The target was a Nif11 domain-containing protein from Pelagibacterium.

Target sequence: MTSGVTSAFLALVSQDRALTLRFIEATKDKHSDEAINAIARFAREVGFDLSFEDIRSIADAPHLHR

Starting minibinder sequence: NKKKKKKKRIIIKKKIIVAKILIRYINHNLKSLSSKKAKMLKKELEALLLKVEEIAAEEEEDEEEAEEILEEIFKKAISIYIKLNKIKASQ

Here is the predicted structure of the unmutated complex.
Amino acid sequence: MTSGVTSAFLALVSQDRALTLRFIEATKDKHSDEAINAIARFAREVGFDLSFEDIRSIADAPHLHR
Amino acid sequence: NKKKKKKKRIIIKKKIIVAKILIRYINHNLKSLSSKKAKMLKKELEALLLKVEEIAAEEEEDEEEAEEILEEIFKKAISIYIKLNKIKASQ
Repeated sequence: MTSGVTSAFLALVSQDRALTLRFIEATKDKHSDEAINAIARFAREVGFDLSFEDIRSIADAPHLHR
Repeated sequence: NKKKKKKKRIIIKKKIIVAKILIRYINHNLKSLSSKKAKMLKKELEALLLKVEEIAAEEEEDEEEAEEILEEIFKKAISIYIKLNKIKASQ
């Protein structure tokens, strides 16, 4: 379900403390579609061109339903 | 190969730290949400934190598997974060 570009973006942030803190700062106090747009802007700033739907699909990912 | 294994352990340690930062932030900043959906998501988030702590305690197990699980945990934590922010917007 998650695209390869989306997975690469998440992998990068997931191993970098500074990027994780920047991600949190960019998205804090954002809600609903505003939060999705904030994530898209952050991804573009770090070199990943993710669409609104790419990011929304992260919320729909079922990988860890155990 | 010692050098390759050492790099993998460094990556795993970084992913553990990052996952804990994200999970703890979400838990702290959205802990006031009280809906049934929010409570269920917070329980899932806490289960993710416990899993991260289990991986950290086991340190030398299958490192390739541990890295994949940590990546999935981080992705799921972001998924929960988005869902909780959506619930907050509706309150």

Every structure and binding effect described here was computed, and none was measured.

The first variant changed binder valine 18 to phenylalanine and isoleucine 78 to methionine. Val18, in helix 1, nestled against target Ser14 through Arg17 and Thr20, while Ile78, in helix 3, touched target Phe23. Predicted binding was greatly reduced, and the starting design remained the current lead. The model could not place the variant reliably. A phenyl ring may have been too large for valine's niche, but either swap could have been responsible.

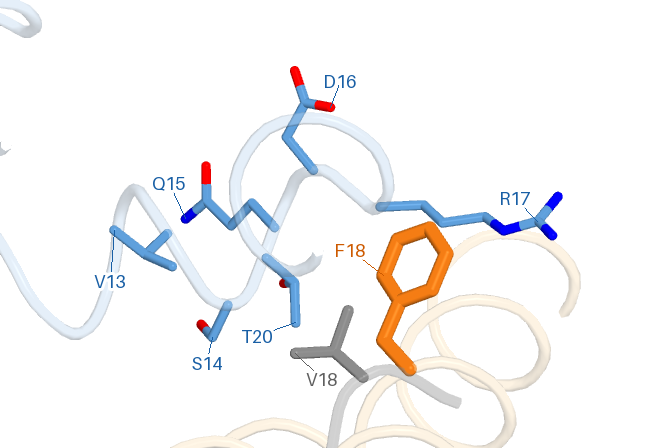
Binder valine 18 (gray) to phenylalanine (orange), with target Val13 through Arg17 and Thr20 in blue. Only one of the repeated predictions is pictured each time, with dashes for its possible hydrogen bonds; the text goes by what most predictions agree on, which may be fewer bonds.

Next came lysine 15 to isoleucine, in binder helix 1, where the lysine hydrogen-bonded to target Ser14 and lay against Gln15. This variant ranked far lower and had no dependable pose. That polar patch of the target probably suited a flexible side chain with a polar tip better than a branched hydrocarbon.

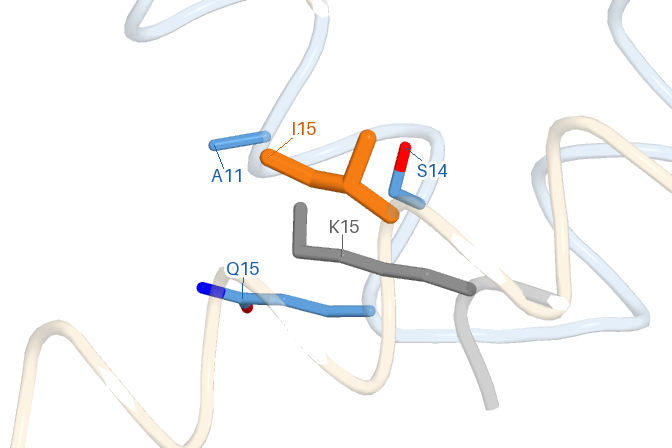
Binder lysine 15 to isoleucine, near target Ala11, Ser14 and Gln15.

Binder glutamate 44 to glycine was paired with isoleucine 82 to threonine. Glu44, in helix 2, only grazed target Leu64, whereas Ile82, in helix 3, rested on target Ile39 and Ala59. By the model, the pair was far less likely to bind, and no convincing complex emerged. Glycine can destabilize a helix, and threonine would bring a hydroxyl to a hydrophobic surface, so both were plausible causes.

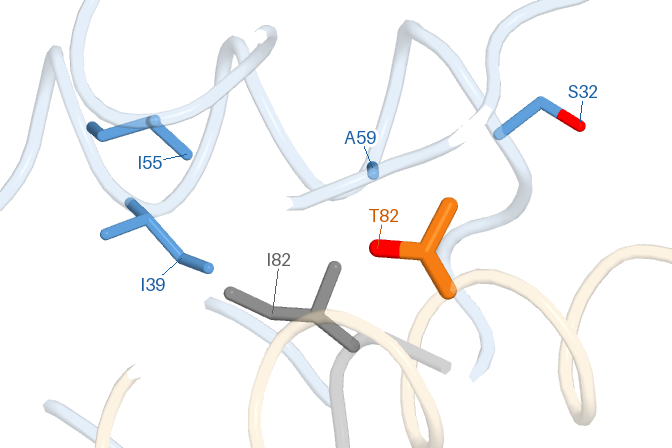
Binder isoleucine 82 to threonine, with target Ser32, Ile39, Ile55 and Ala59.

Lysine 76 to methionine altered a residue in binder helix 3 that leaned on target Leu64. Predicted affinity rose, and the variant became the current lead. Met76 settled against target His63. Elsewhere, binder Glu71 gained a hydrogen bond to the backbone of target Ala11 and binder Phe74 reached target Thr20, while binder Lys83 stopped packing against target Ala59. Methionine keeps much of lysine's reach without its charge, which may have suited the histidine and leucine here.

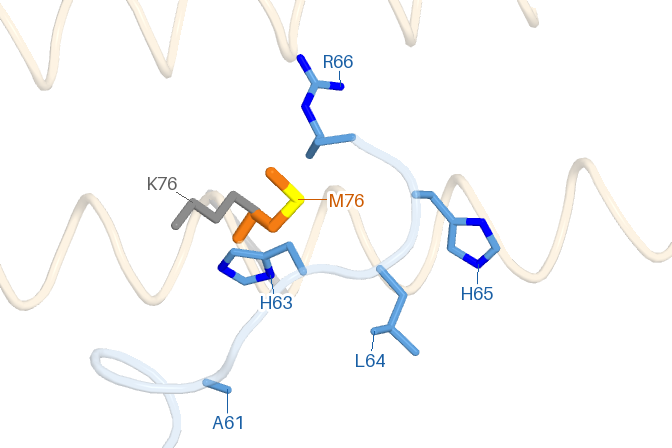
Binder lysine 76 to methionine, beside target Ala61 and His63 through Arg66.

Farther along helix 3, binder Lys86 held its positive charge close to that of target Arg56. The swap of lysine 86 to glutamate improved predicted binding and was carried forward. Glu86 formed a salt bridge with that arginine, although the new hydrogen bond from binder Glu71 disappeared. Turning repulsion into attraction was the likely benefit, which shows why like charges facing across an interface deserve attention.

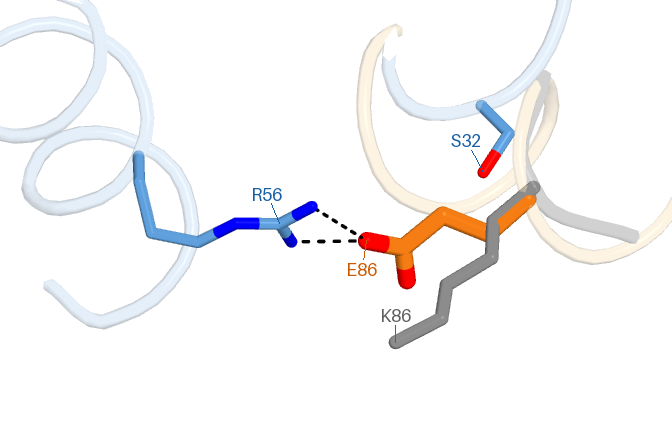
Binder lysine 86 to glutamate, with target Ser32 and Arg56.

Another variant combined binder lysine 51 to glutamate with asparagine 85 to threonine. Lys51, in helix 2, sat near the similarly charged target Arg66. Asn85, in helix 3, touched target Ala35 and shared a backbone-to-backbone hydrogen bond with target Ser32. The variant ranked higher, so both swaps joined the current lead.

Thr85 lay against target His31 and hydrogen-bonded to the Ser32 backbone, while Glu51 found no lasting partner. Binder Leu22 gained contact with target Phe23, and binder Glu86 with target Ser32, but binder Glu72 and Met76 no longer packed against target Leu64. Relief of repulsion, a better fit around Thr85, or both may have helped.

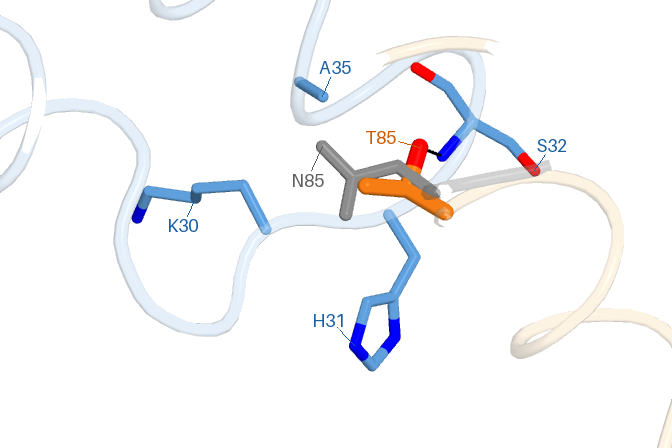
Binder asparagine 85 to threonine, with target Lys30, His31, Ser32 and Ala35.

In binder helix 3, lysine 75 to methionine replaced a side chain that contacted target Leu10. Predicted binding was essentially unchanged, and the swap was not kept. Met75 retained target Leu10 and added His63. Lysine's carbon chain may already have supplied the useful packing, leaving little for the extra contact to add.

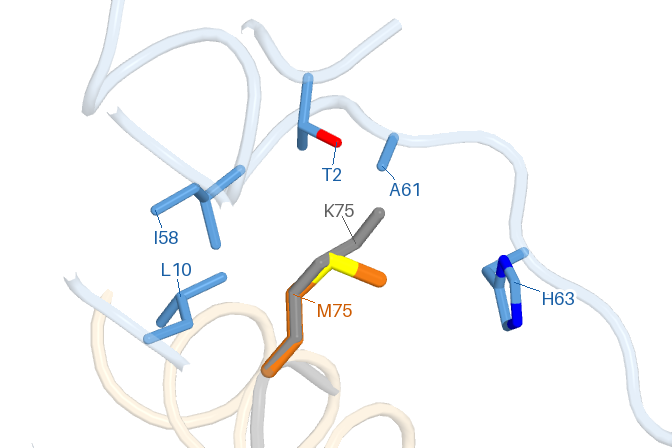
Binder lysine 75 to methionine, near target Leu10, Ile58, Ala61 and His63.

Binder lysine 15 to glutamate was then tried with isoleucine 82 to glutamate. Lys15 still engaged target Ser14 and Gln15, and Ile82 sat among target Ile36, Ile39 and Ala59. Predicted affinity fell sharply, and the binder's placement became uncertain. Burying a charge among hydrophobic side chains is usually costly, making Glu82 a natural suspect, but replacing Lys15 alone had already proved damaging in the model.

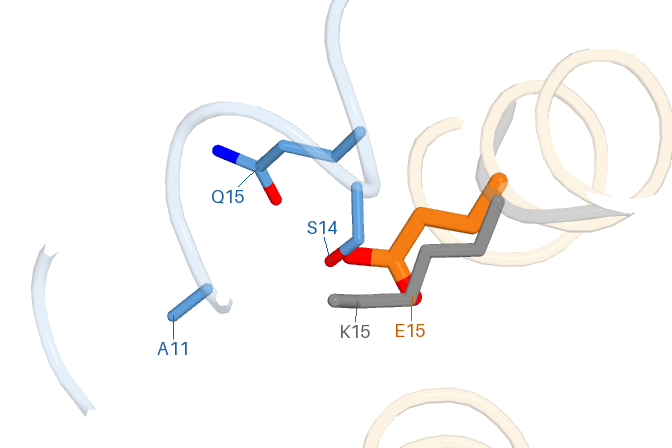
Binder lysine 15 to glutamate, overlaid on the earlier design's pose, with target Ala11, Ser14 and Gln15.

Near the end of binder helix 3, lysine 88 to proline removed a side chain resting on target His31. The variant ranked about level with the current lead, which stayed in place. Pro88 made no persistent target contact, suggesting that the lysine's contribution was small. Proline's tendency to break helices may have mattered little so close to the terminus.

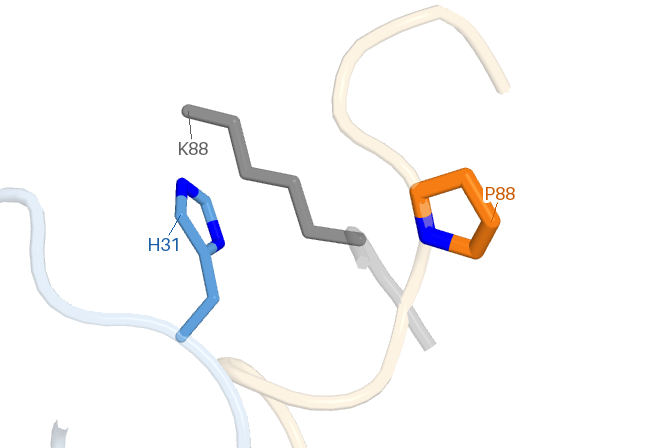
Binder lysine 88 to proline, beside target His31.

Serine 90 to glutamine changed the binder's penultimate residue, which had no stable contact with the target. Predicted affinity held about steady. Gln90 found no partner either, presumably because even the longer side chain was too far away.

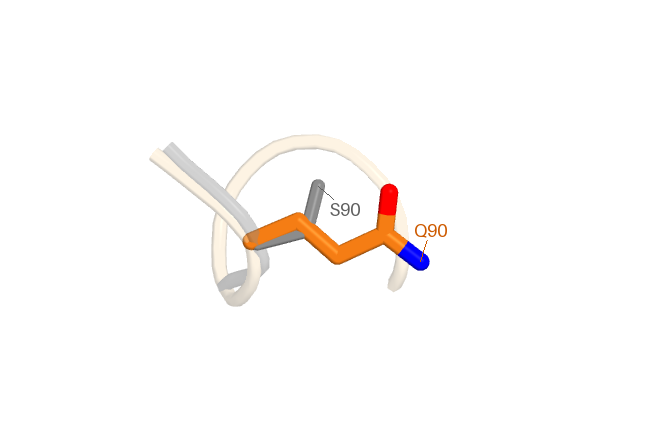
Binder serine 90 to glutamine, with no target residue near enough to show.

The next pair was binder isoleucine 21 to serine and phenylalanine 74 to glutamate. Ile21, in helix 1, lay along target Arg17, and Phe74, in helix 3, covered target Val13, Ser14 and Thr20. The model judged this variant much less likely to bind and gave it no reliable pose. Both swaps stripped away hydrophobic packing surface, a probable cause, though their separate effects were unknown.

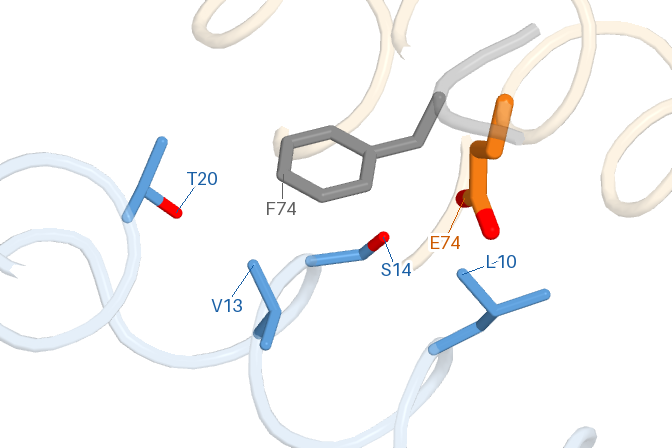
Binder phenylalanine 74 to glutamate, with target Leu10, Val13, Ser14 and Thr20.

At the tip of binder helix 3, alanine 89 to glycine trimmed a residue that only brushed target His31 and Ser32. The ranking hardly moved, and alanine was retained. Gly89 brushed the same residues, while binder Leu22 lost contact with target Phe23. Neither that contact nor the alanine's methyl group seemed essential.

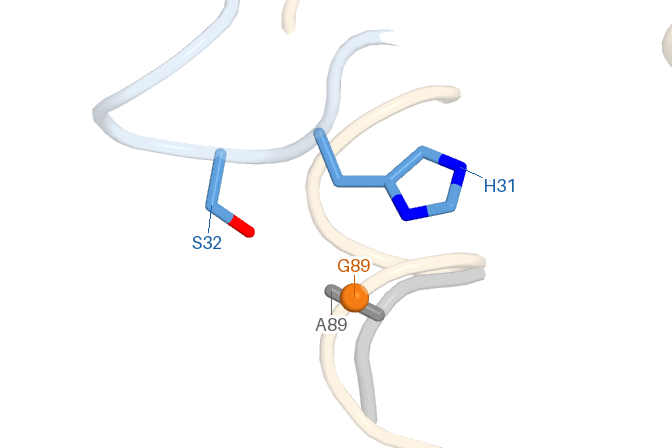
Binder alanine 89 to glycine, near target His31 and Ser32.

Glutamate 72 to glycine, also in binder helix 3, removed a side chain in faint contact with target Leu64. By the model, this variant was about as likely to bind as the current lead, and it was set aside. Gly72 had no consistent target contact, but binder Met76 regained its packing against target Leu64. The glutamate apparently contributed little.

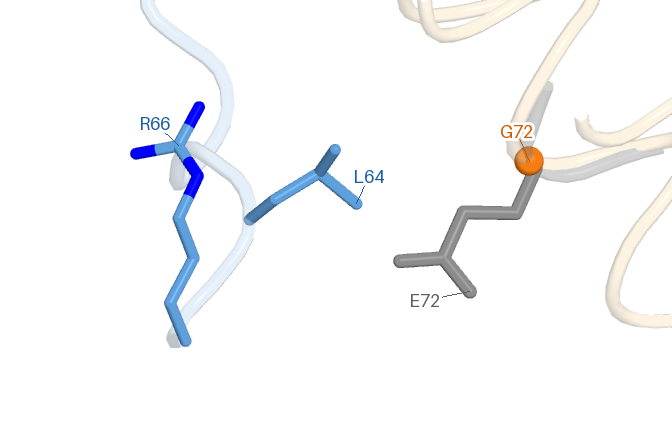
Binder glutamate 72 to glycine, with target Leu64 and Arg66.

Two binder side chains were then enlarged together, isoleucine 17 to phenylalanine and alanine 89 to leucine. Ile17, in helix 1, just reached target Arg17, and Ala89 skimmed target His31 and Ser32. Predicted binding was reduced. Yet Phe17 now packed against target Arg17, and Leu89 against target His31. These fuller contacts did not explain the decline, and neither swap could be singled out.

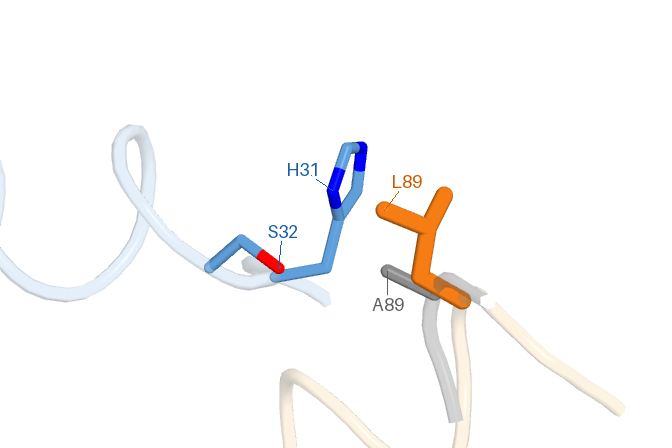
Binder alanine 89 to leucine, beside target His31 and Ser32.

Binder lysine 15 to isoleucine came up again, now in a current lead carrying four swaps. As before, the lysine hydrogen-bonded to target Ser14 and touched Gln15. The variant ranked lower, though less drastically than the first time. Ile15 contacted both target residues but lacked the hydrogen bond, again suggesting that this polar patch preferred lysine.

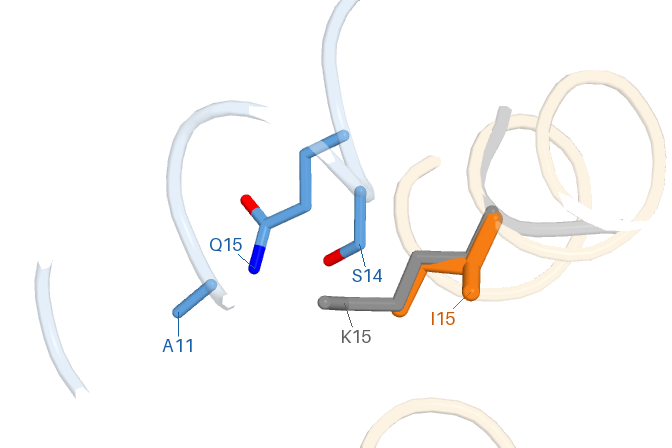
Binder lysine 15 to isoleucine, with target Ala11, Ser14 and Gln15.

Glutamate 71 to alanine shortened a residue in binder helix 3 that rested on target Ala11. Predicted binding stayed much the same, and the swap was not adopted. Ala71 had no steady partner. Binder Lys15 also lost its hydrogen bond to target Ser14, binder Tyr81 its bond to the target Thr27 backbone, and binder Leu22 its contact with target Phe23. Since these losses were tolerated, the value of Lys15 probably went beyond its hydrogen bond, perhaps to its charge, flexibility or greater helix propensity than isoleucine.

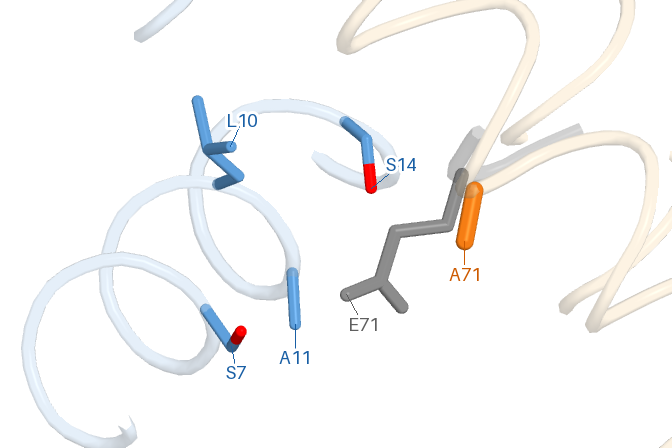
Binder glutamate 71 to alanine, near target Ser7, Leu10, Ala11 and Ser14.

Binder isoleucine 21 to leucine was combined with lysine 88 to tryptophan. Ile21 had contacted target Arg17, and Lys88 target His31. There was no appreciable change in predicted affinity, so the current lead stood. Leu21 shifted onto the target's Thr20 and Leu21, while Trp88 stayed against target His31. Both swaps may simply have exchanged one adequate contact for another, although opposing effects could have cancelled.

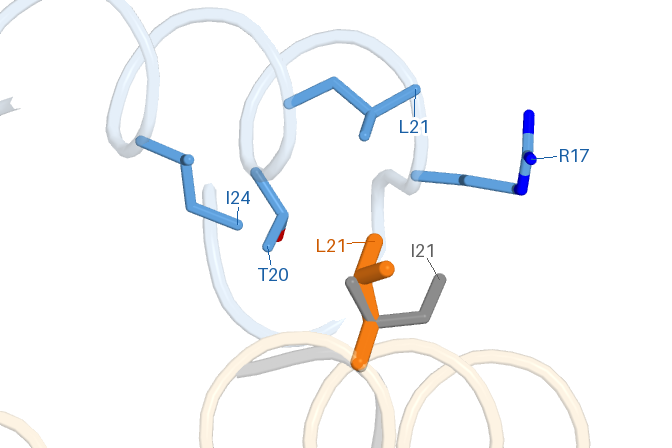
Binder isoleucine 21 to leucine, with target Arg17, Thr20, Leu21 and Ile24.

The best design overall carried lysine 51 to glutamate, lysine 76 to methionine, asparagine 85 to threonine and lysine 86 to glutamate. It ranked far higher than the start, and its interface was predicted with confidence.

Final sequence: NKKKKKKKRIIIKKKIIVAKILIRYINHNLKSLSSKKAKMLKKELEALLLEVEEIAAEEEEDEEEAEEILEEIFKMAISIYIKLTEIKASQ

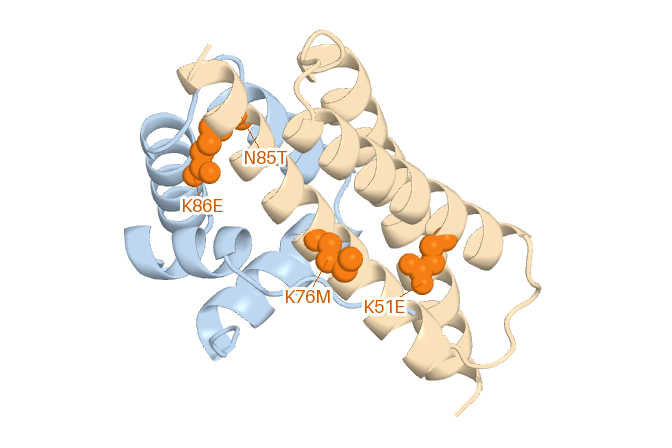
The final complex, with the target in pale blue, the binder in pale orange and the side chains that differ from the start as orange spheres.

Taken together, the predictions favored a binder that met this target mainly through helices 1 and 3, with hydrophobic side chains at the center. Binder Val18 and Phe74 covered the area around target Ser14 and Thr20, binder Ile78 met target Phe23 and Ile58, and binder Ile82 met target Ile36, Ile39 and Ala59. Position 21 accepted isoleucine or leucine. These positions were only changed in paired swaps, so their individual needs remained inferences. Binder Leu22, Tyr25, Ser79 and Tyr81 added packing or hydrogen bonds but were never varied.

Around that center, single swaps supported lysine at binder position 15, uncharged methionine at 76, and glutamate at 86 opposite target Arg56. Binder Glu51 and Thr85 were favored as a pair, whereas single swaps at 71, 72, 75, 88, 89 and 90 made little difference. The predictions argued against replacing Lys15 or placing positive charge near target Arg56. With less certainty, they also disfavored positive charge near target Arg66, polar or charged residues at binder positions 21, 74 and 82, and added bulk at 17, 18 or 89.